# Reading a minibinder interface on an MPN domain-containing protein, edit by edit

The target is an MPN domain-containing protein from Coprobacillus cateniformis; the chain used here may be one domain of it. The binder is a 64-residue minibinder, mostly two helices joined by a loop.

Target sequence: MKKRCIMNQVYKEDAKKYGPKMINEVDDVKDVFLKKLKMNEEHKEVMMLFALDTRNRIIEVFEVFGGESDIKIVTPRKMFKSLVLCNAYRFICVHNHLNGDTCPSAEDKQLAKELQKYGEMLQIELLDFCIVGDNNILSFQNKSLL

Starting binder sequence: MSEEDRLIREAEEILAELMAFLERAERRGEPDFDGPEFRGINARLRRLKRQLRAFLRRQRRRRQ

Structure prediction before any mutation:
Amino acid sequence: MKKRCIMNQVYKEDAKKYGPKMINEVDDVKDVFLKKLKMNEEHKEVMMLFALDTRNRIIEVFEVFGGESDIKIVTPRKMFKSLVLCNAYRFICVHNHLNGDTCPSAEDKQLAKELQKYGEMLQIELLDFCIVGDNNILSFQNKSLL
Amino acid sequence: MSEEDRLIREAEEILAELMAFLERAERRGEPDFDGPEFRGINARLRRLKRQLRAFLRRQRRRRQ
């Protein structure tokens, strides 16, 4: 936040690096997540929020923990502060497990429930919660875990 | 204080009130989403979102 204006970053950075990436299916989430990890040369657990507009285009990507960002958004309050300030309509939460397994932990399930609850109240819908493994992705929406 | 700083602070206040509301409601086991407290927080949130939308549109025009 001190480093740059959050509300001004959404349009410029997304258009410059990726163009408006529209999320149509779960594999789109995996592709964006892995490209972002590769670009940042990250080899650890990372969690990201993909902020979406009304047409499911990515308007901002926030790194919640891990990664090389100076800004860590580690609590639901801080996550939704970022989502509100960039005027997100919906969002996706996605992270990897370093062991390559996509099986949700108890902590993953609890976080997804909290994000869904807060998203409903703030009218910023959690579209999906995803776990990226070695060569696959698990979608909570597709598994009826939301 | 800049317009951006004001909007950020208002967002922080609304989020704090909303999350405190949820904590109290969960302890009682039955949140009252139809009551005046939640409606008041929700109305403030809607106004903030309108202000943010207008602010972001102005920022895009300045960066053309």

The site on the target mixes greasy and charged surface. One helical stretch supplies P76, R77, F80, K81, V84, L85 and C86, with N87 and Y89 just after it. A second supplies K117, Y118, E120, M121 and L122, running into Q123 and I124. Helix 1 of the binder lays I8, A11, L15, L18, M19 and L22 along this surface, while E12 pairs with the target's K81 and E26 with its K117. Helix 2 adds L45, K49, L52 and L56, and F33 in the loop and F38 both reach the target's M121.

Everything below, poses and outcomes alike, comes from computation; no experiment has tested any of it. Each variant is compared with the baseline, meaning the best design so far.

## E4R + L22K + A54G

Three edits arrive together. On helix 1, E4 touches the target's M7 and L22 sits against Y118 and M121. On helix 2, A54 has no steady contact with the target.

Where E4R + L22K + A54G is made, this binder's predicted affinity climbs, and the variant becomes the baseline. K22 still lies against Y118 and M121 and now reaches K117 too. R4 loses the M7 contact, G54 makes none, F21 picks up M121, and L56 lets go of M7. Lysine's long carbon chain can plausibly stand in for leucine beside Y118 and M121, but with three edits at once, none can be given the credit.

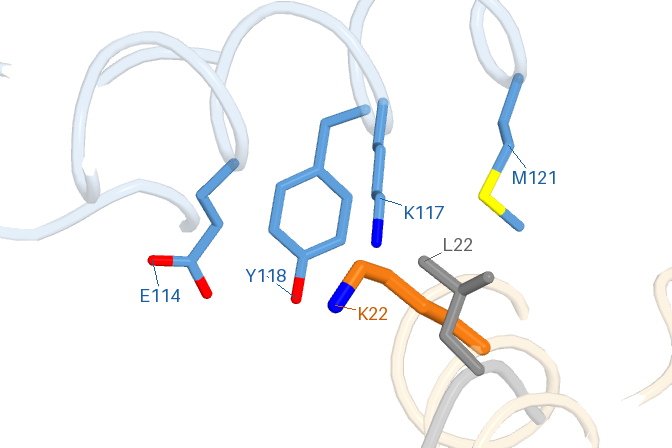
Close-up of L22K, old side chain in gray and new one in orange, with target residues E114, K117, Y118 and M121 in blue. The close-ups each come from a single predicted structure, whose polar contacts are dashed; the description keeps to bonds found in a majority of the models.

## R60T

R60 is near the end of helix 2. It leaned on the target's Y11 in the starting design, but in the baseline it has no steady contact. The edit swaps a long, positively charged side chain for a short, neutral one.

The binder bearing R60T is predicted to engage the target far less tightly than the running best does, so the baseline stays. T60 makes no steady contact either. The contacts don't explain so large a drop.

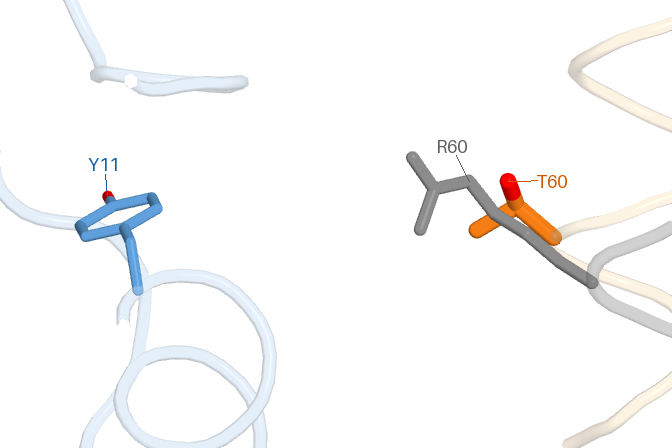
Close-up of R60T, with target residue Y11.

## L45E

L45 is on helix 2, where its greasy side chain rests on the target's L122. Glutamate is of broadly similar size but carries a negative charge.

Quick pass on L45E: it seems to hurt predicted binding, and badly. The baseline is unchanged. The model no longer settles on a reliable placement for the complex, so there are no new contacts to read. The likely problem is putting a charge where an oily side chain had met an oily neighbor.

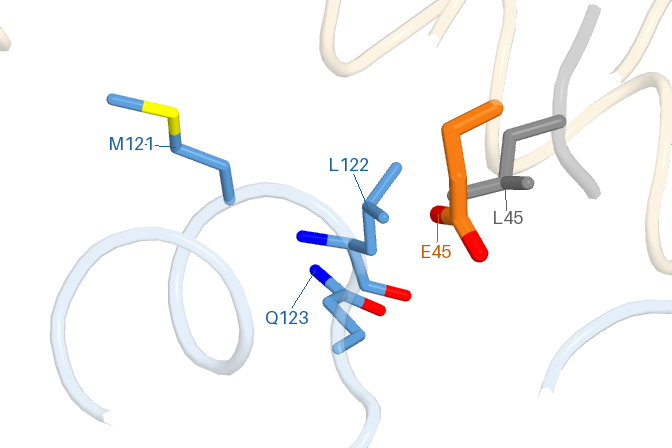
Close-up of L45E, with target residues M121, L122 and Q123.

## L45W

Same position, same starting contact with the target's L122, but now the replacement is large, aromatic and still mostly nonpolar.

Model output for L45W: improved predicted binding to the target, and W45 is carried forward in the new baseline. W45 covers V84 as well as L122 and adds an H-bond to the backbone of L122. Nearby, F33 gains K117 and K49 gains V84, while A11 gives up L85. A plausible reading is that the bigger ring system covers more nonpolar surface while its one polar group still finds a partner.

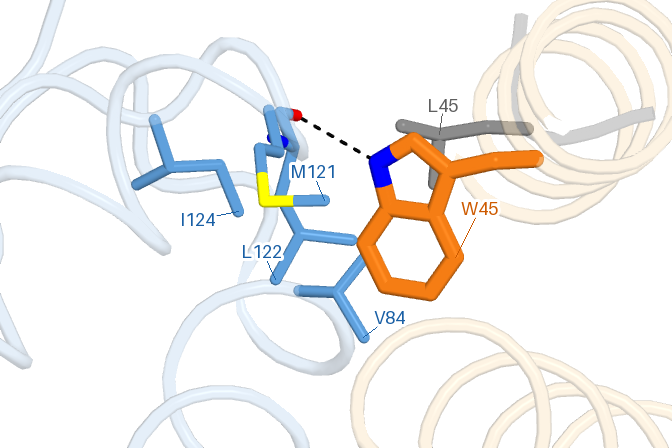
Close-up of L45W, with target residues V84, M121, L122 and I124.

## E12D + M19Q + W45V

This variant changes three contact residues. E12, on helix 1, lies against the target's K81 and forms a salt bridge with it. M19, also on helix 1, nestles among P76, R77 and Y118. W45 has the V84 and L122 contacts just described. The edits shorten the acid, make the methionine polar and shrink the tryptophan.

Swap in E12D + M19Q + W45V and the binder ends up, by prediction, a much weaker binder; the baseline holds. The pose is too uncertain to assign contacts to any of the new residues. All three edits could plausibly cost something, and this variant can't say which matters most.

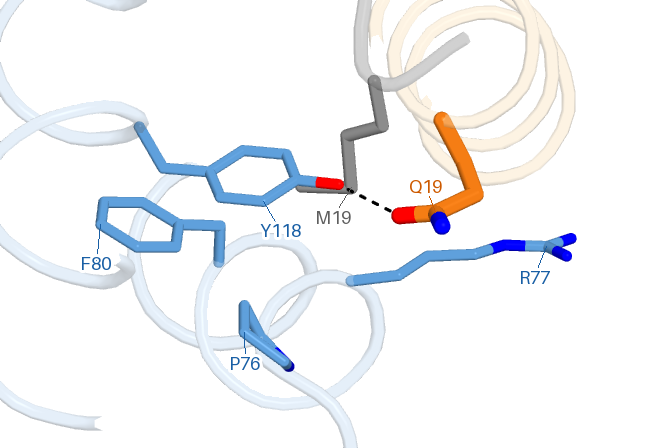
Close-up of M19Q, with target residues P76, R77, F80 and Y118.

## E17D + W45V + L56Y

E17 faces away from the target, with no steady contact. W45 is the tryptophan on V84 and L122. L56, further along helix 2, touches C86 and N87.

Where E17D + W45V + L56Y is made, this binder's predicted affinity slips a long way, and the baseline stays put. V45 keeps L122 but loses V84 and the backbone H-bond. Y56 does reasonably well on paper, touching L85 and C86 and H-bonding to the backbone of L85. Elsewhere A11 regains L85 and N42 H-bonds to Q123, but M19 loses P76 and K49 loses V84. The shrunken side chain at 45 is a fair suspect, though the edits aren't separated.

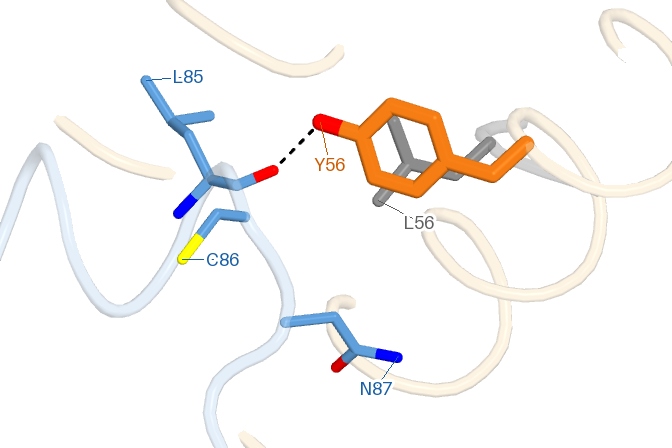
Close-up of L56Y, with target residues L85, C86 and N87.

## L18R

L18 sits mid-helix 1, against the target's Y118, M121 and L122. The edit replaces a compact nonpolar side chain with a long, positively charged one.

The binder bearing L18R is predicted to engage the target far less tightly than the running best does. The baseline keeps L18. No trustworthy pose emerges, so R18 has no contacts to report. Most likely, a charge is a poor match for a spot lined by a tyrosine, a methionine and a leucine.

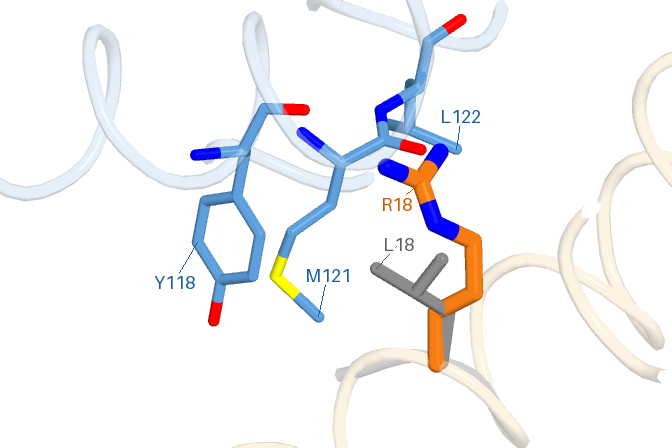
Close-up of L18R, the variant laid onto the earlier design's pose, with target residues Y118, M121 and L122.

## N42R

N42 is near the start of helix 2 and only grazes the target's M121 and Q123. Arginine is much longer and brings a positive charge.

Quick pass on N42R: it seems to help predicted binding, and R42 joins the baseline. The new side chain H-bonds to the backbone of E120 and M121 and lies against Q123, while R53 gains a contact with N87. Greater reach and more H-bonding capacity may account for the gain, but that is a tentative reading, since one swap doesn't show which contact matters.

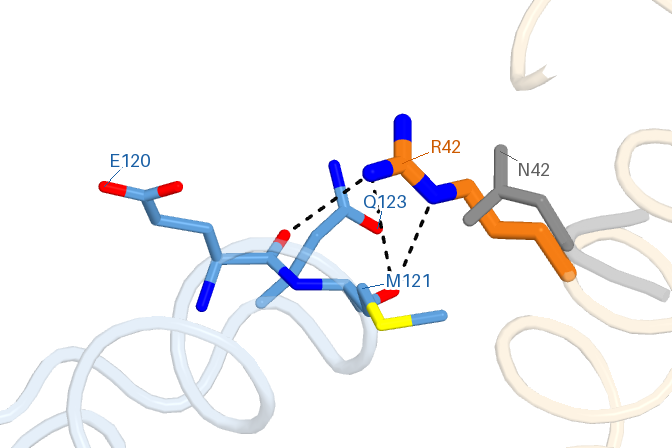
Close-up of N42R, with target residues E120, M121 and Q123.

## F33Y + K49M + L52Q

F33, in the loop, covers K117 and M121. On helix 2, K49 touches V84 and H-bonds to the backbone of L122 and Q123, and L52 rests on V84 and L85. The edits add a hydroxyl, remove a charge and turn a leucine polar.

Model output for F33Y + K49M + L52Q: essentially unaltered predicted binding, so the baseline isn't replaced. Y33 keeps both of its contacts. M49 has only weak, scattered ones, while Q52 stays on L85 and H-bonds to its backbone. L48 gains V84 and K22 loses K117. The new contacts may offset the lost ones, but the trio gives only a net result.

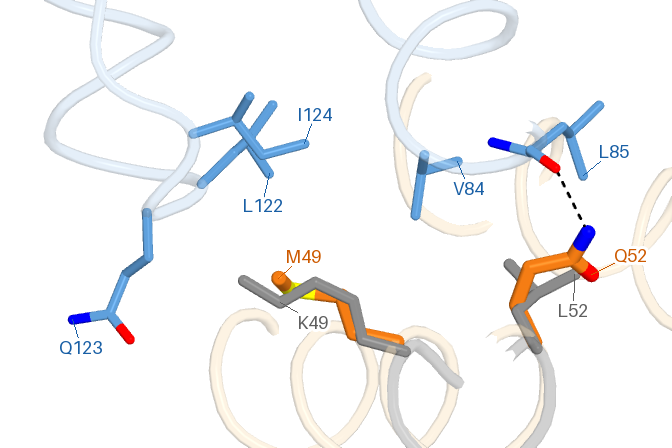
Close-up of K49M and L52Q, with target residues V84, L85, L122, Q123 and I124.

## E12Q + A16V + F33Y

E12 holds its salt bridge to the target's K81. A16, one turn along helix 1, just brushes R77. F33 lies on K117 and M121. Here the acid becomes neutral, the alanine grows and the phenylalanine gains a hydroxyl.

Swap in E12Q + A16V + F33Y and the binder ends up a far weaker one by prediction; the baseline is kept. No dependable pose remains, so the new contacts are unknown. F33Y was tolerated in the previous set, which makes it a less obvious culprit. Losing the negative charge opposite K81 is a reasonable suspect, but A16V changes at the same time.

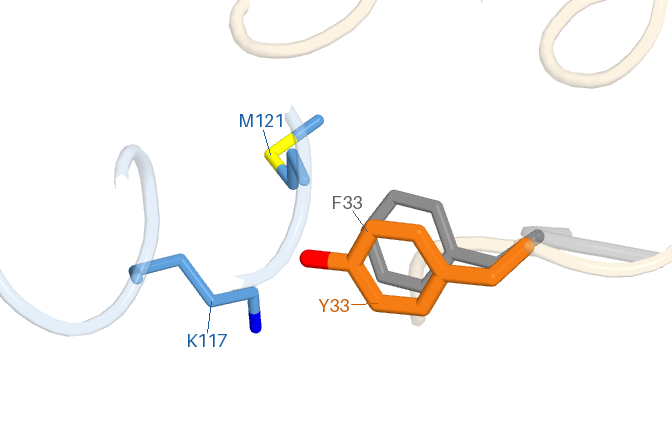
Close-up of F33Y, the variant laid onto the earlier design's pose, with target residues K117 and M121.

## F21Y

F21 is on helix 1, at the margin of the interface, with a light touch on the target's M121. The edit adds only a hydroxyl.

Where F21Y is made, this binder's predicted affinity is preserved, and F21 stays in the baseline. Y21 makes the same light touch on M121, and R53 loses N87. A small change at a marginal contact would be expected to matter little.

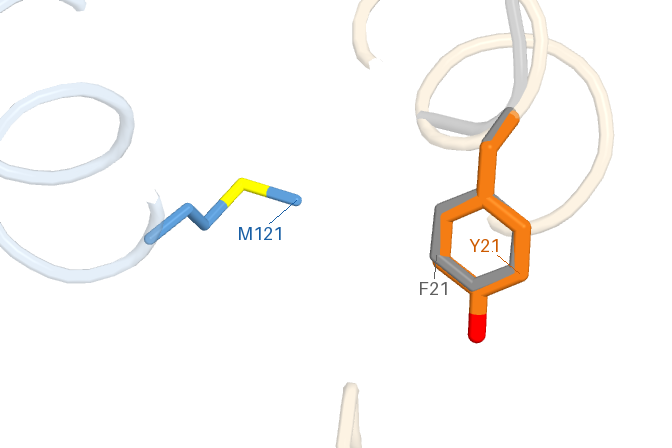
Close-up of F21Y, with target residue M121.

## L56H

In the current baseline L56 touches C86. Histidine exchanges that greasy side chain for a polar ring.

The binder bearing L56H is predicted to engage the target about as tightly as the running best does, so the baseline doesn't move. H56 gives up C86, lies against N87 and H-bonds to the backbone of L85; R53 loses N87. Polar contacts seem able to replace the nonpolar one at this spot.

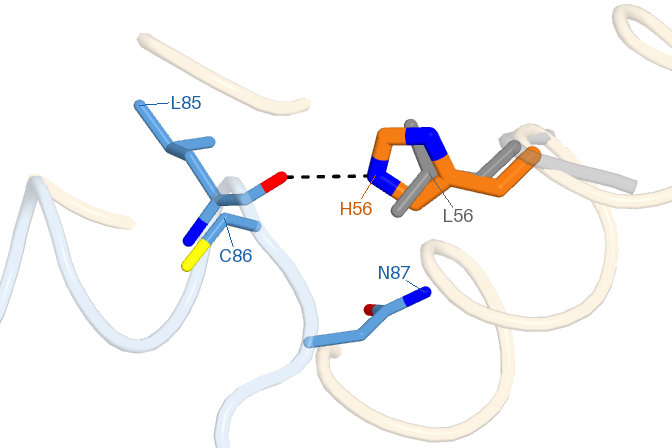
Close-up of L56H, with target residues L85, C86 and N87.

## M19Q

This edit appeared earlier in a set of three; now it stands alone. M19 fills in against the target's P76, R77 and Y118.

Quick pass on M19Q: it seems to hurt predicted binding severely, and M19 remains in the baseline. Q19 H-bonds to R77 but no longer lies against P76 or Y118. L18 picks up Y118, while L15 loses L122. The single H-bond apparently doesn't make up for the lost nonpolar contact.

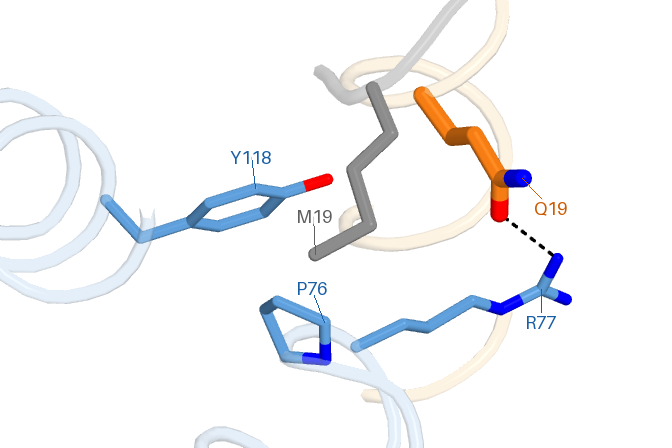
Close-up of M19Q, with target residues P76, R77 and Y118.

## L52Y

L52, on helix 2, fits against V84 and L85. Tyrosine is bulkier, aromatic and partly polar.

Model output for L52Y: strongly impaired predicted binding to the target, with the baseline unchanged. Y52 keeps L85 but loses V84. The extra bulk is probably hard to fit here.

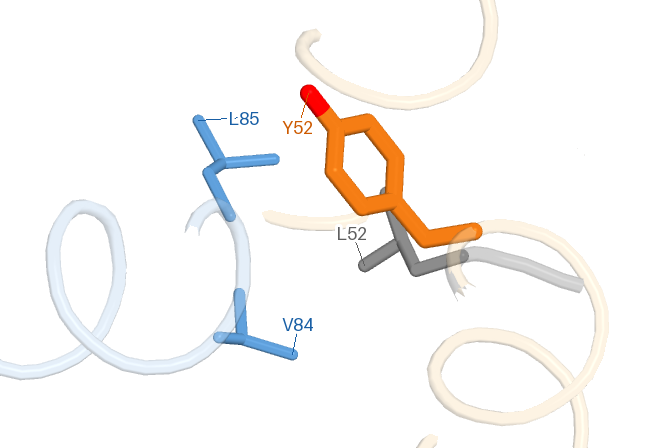
Close-up of L52Y, with target residues V84 and L85.

## R42Q

R42 H-bonds to the backbone of E120 and M121 and lies against Q123. Glutamine is shorter and uncharged but can still H-bond.

Swap in R42Q and the binder ends up binding just like the running best, by prediction; R42 is retained. Q42 keeps the H-bond to the backbone of M121 and loses the rest, and R53 loses N87. Arginine's charge and full reach don't look essential.

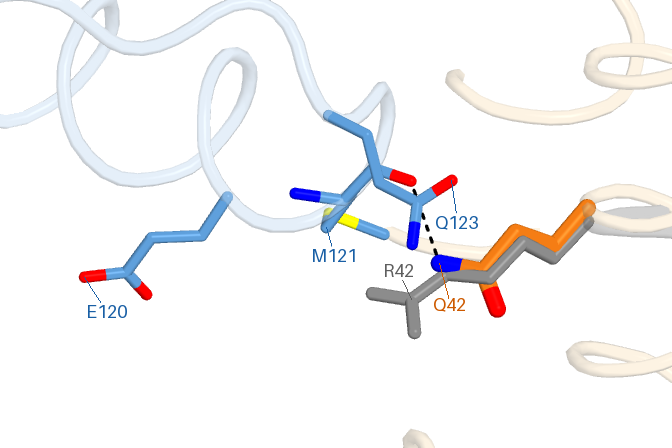
Close-up of R42Q, with target residues E120, M121 and Q123.

## K49M

Previously tried alongside F33Y and L52Q, this edit now comes alone. K49 touches V84 and H-bonds to the backbone of L122 and Q123.

Where K49M is made, this binder's predicted affinity slips heavily, and K49 stays. M49 has no steady contact. L18 gains Y118 and R53 H-bonds to the backbone of A88, but R42 loses Q123 and L52 loses L85. Methionine can't replace the lysine's H-bonds, a likely cost. Why the earlier trio escaped it is unclear; Q52's H-bond to L85 may have compensated.

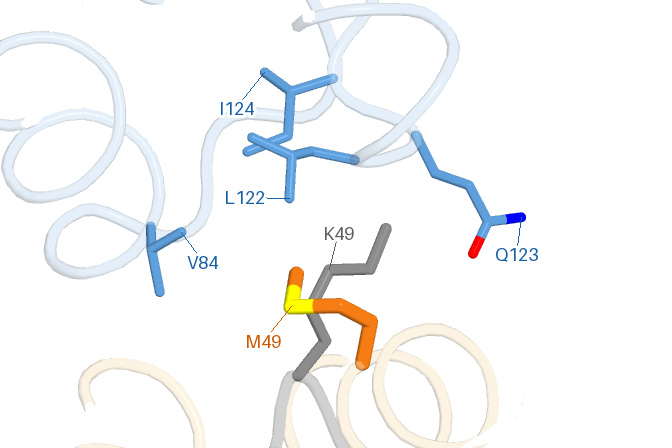
Close-up of K49M, with target residues V84, L122, Q123 and I124.

## I8D

I8, early in helix 1, rests on the target's L85. Aspartate replaces a greasy side chain with a small, negatively charged one.

The binder bearing I8D is predicted to engage the target about as tightly as the running best does, and the baseline keeps I8. D8 drops L85 and forms a salt bridge with K81. E12 moves off K81's side chain and pairs with R77, and L56 gains N87. The new charge pairing plausibly pays for the lost nonpolar contact.

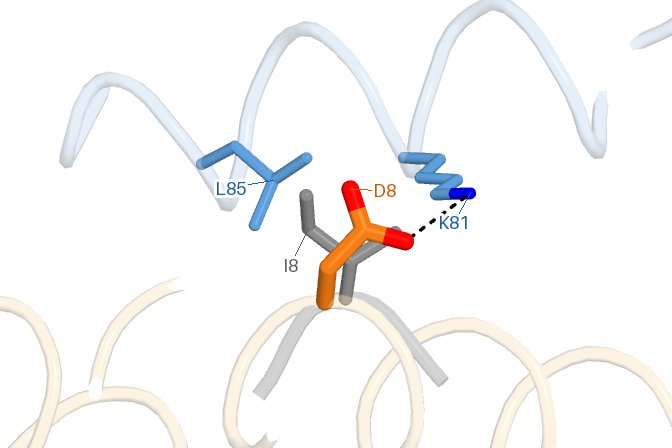
Close-up of I8D, with target residues K81 and L85.

## R42S

Serine cuts R42 back to a very short side chain, putting at stake its H-bonds to the backbone of E120 and M121 and its contact with Q123.

Quick pass on R42S: it seems binding-neutral in the prediction, so R42 stays. S42 has no steady contact, R46 loses its H-bond to Q123, and L18 gains Y118. The contacts don't explain why so little changes, and they weaken the case that R42's own H-bonds drove the earlier gain.

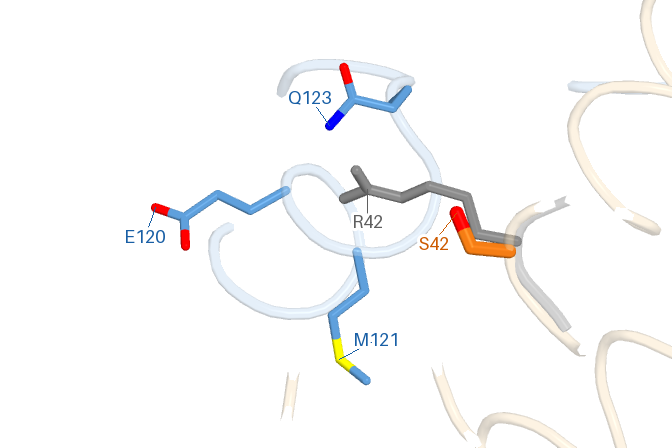
Close-up of R42S, with target residues E120, M121 and Q123.

## The best design

The overall best carries E4R + L22K + A54G, L45W and N42R, and is predicted to bind far better than the starting design.

Final binder sequence: MSERDRLIREAEEILAELMAFKERAERRGEPDFDGPEFRGIRARWRRLKRQLRGFLRRQRRRRQ

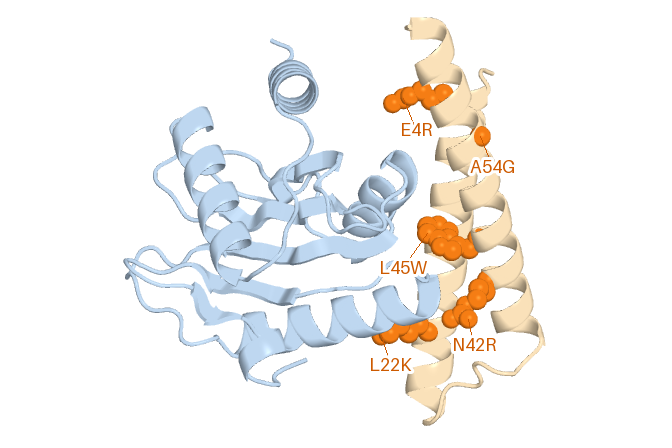
The whole final complex, target in pale blue and binder in pale orange, with the side chains that differ from the start shown as orange spheres.

## What this target wants from a binder

The predictions favor a nonpolar core on both helices. On helix 1, keep L18 against M121 and L122, and M19 against P76, R77 and Y118: a charge at 18 and a polar amide at 19 each cost heavily on their own. On helix 2, position 45 favors a large aromatic over V84 and L122. Tryptophan beats leucine there, glutamate fails, and valine appears only in losing sets, so its own cost isn't isolated.

Position 52 favors leucine over tyrosine; glutamine was tolerated, but only alongside other edits. Position 49 favors a lysine that can H-bond to the backbone of L122 and Q123, though its loss was tolerated in one combination. An acid at 12 suits K81, but both sets that changed it also changed other residues, so that remains a sensible guess. R60 is worth keeping even though its contacts don't say why.

Other positions are forgiving. Position 8 accepts isoleucine or aspartate, 21 phenylalanine or tyrosine, and 56 leucine or histidine. At 42, arginine improved on asparagine, yet glutamine and serine hold level with it, so no single side chain is required.

Above all, avoid putting charge or polarity into the nonpolar center, or shrinking or overfilling it. Polar swaps look safer toward the edges, where a new H-bond or salt bridge can make up for what is lost.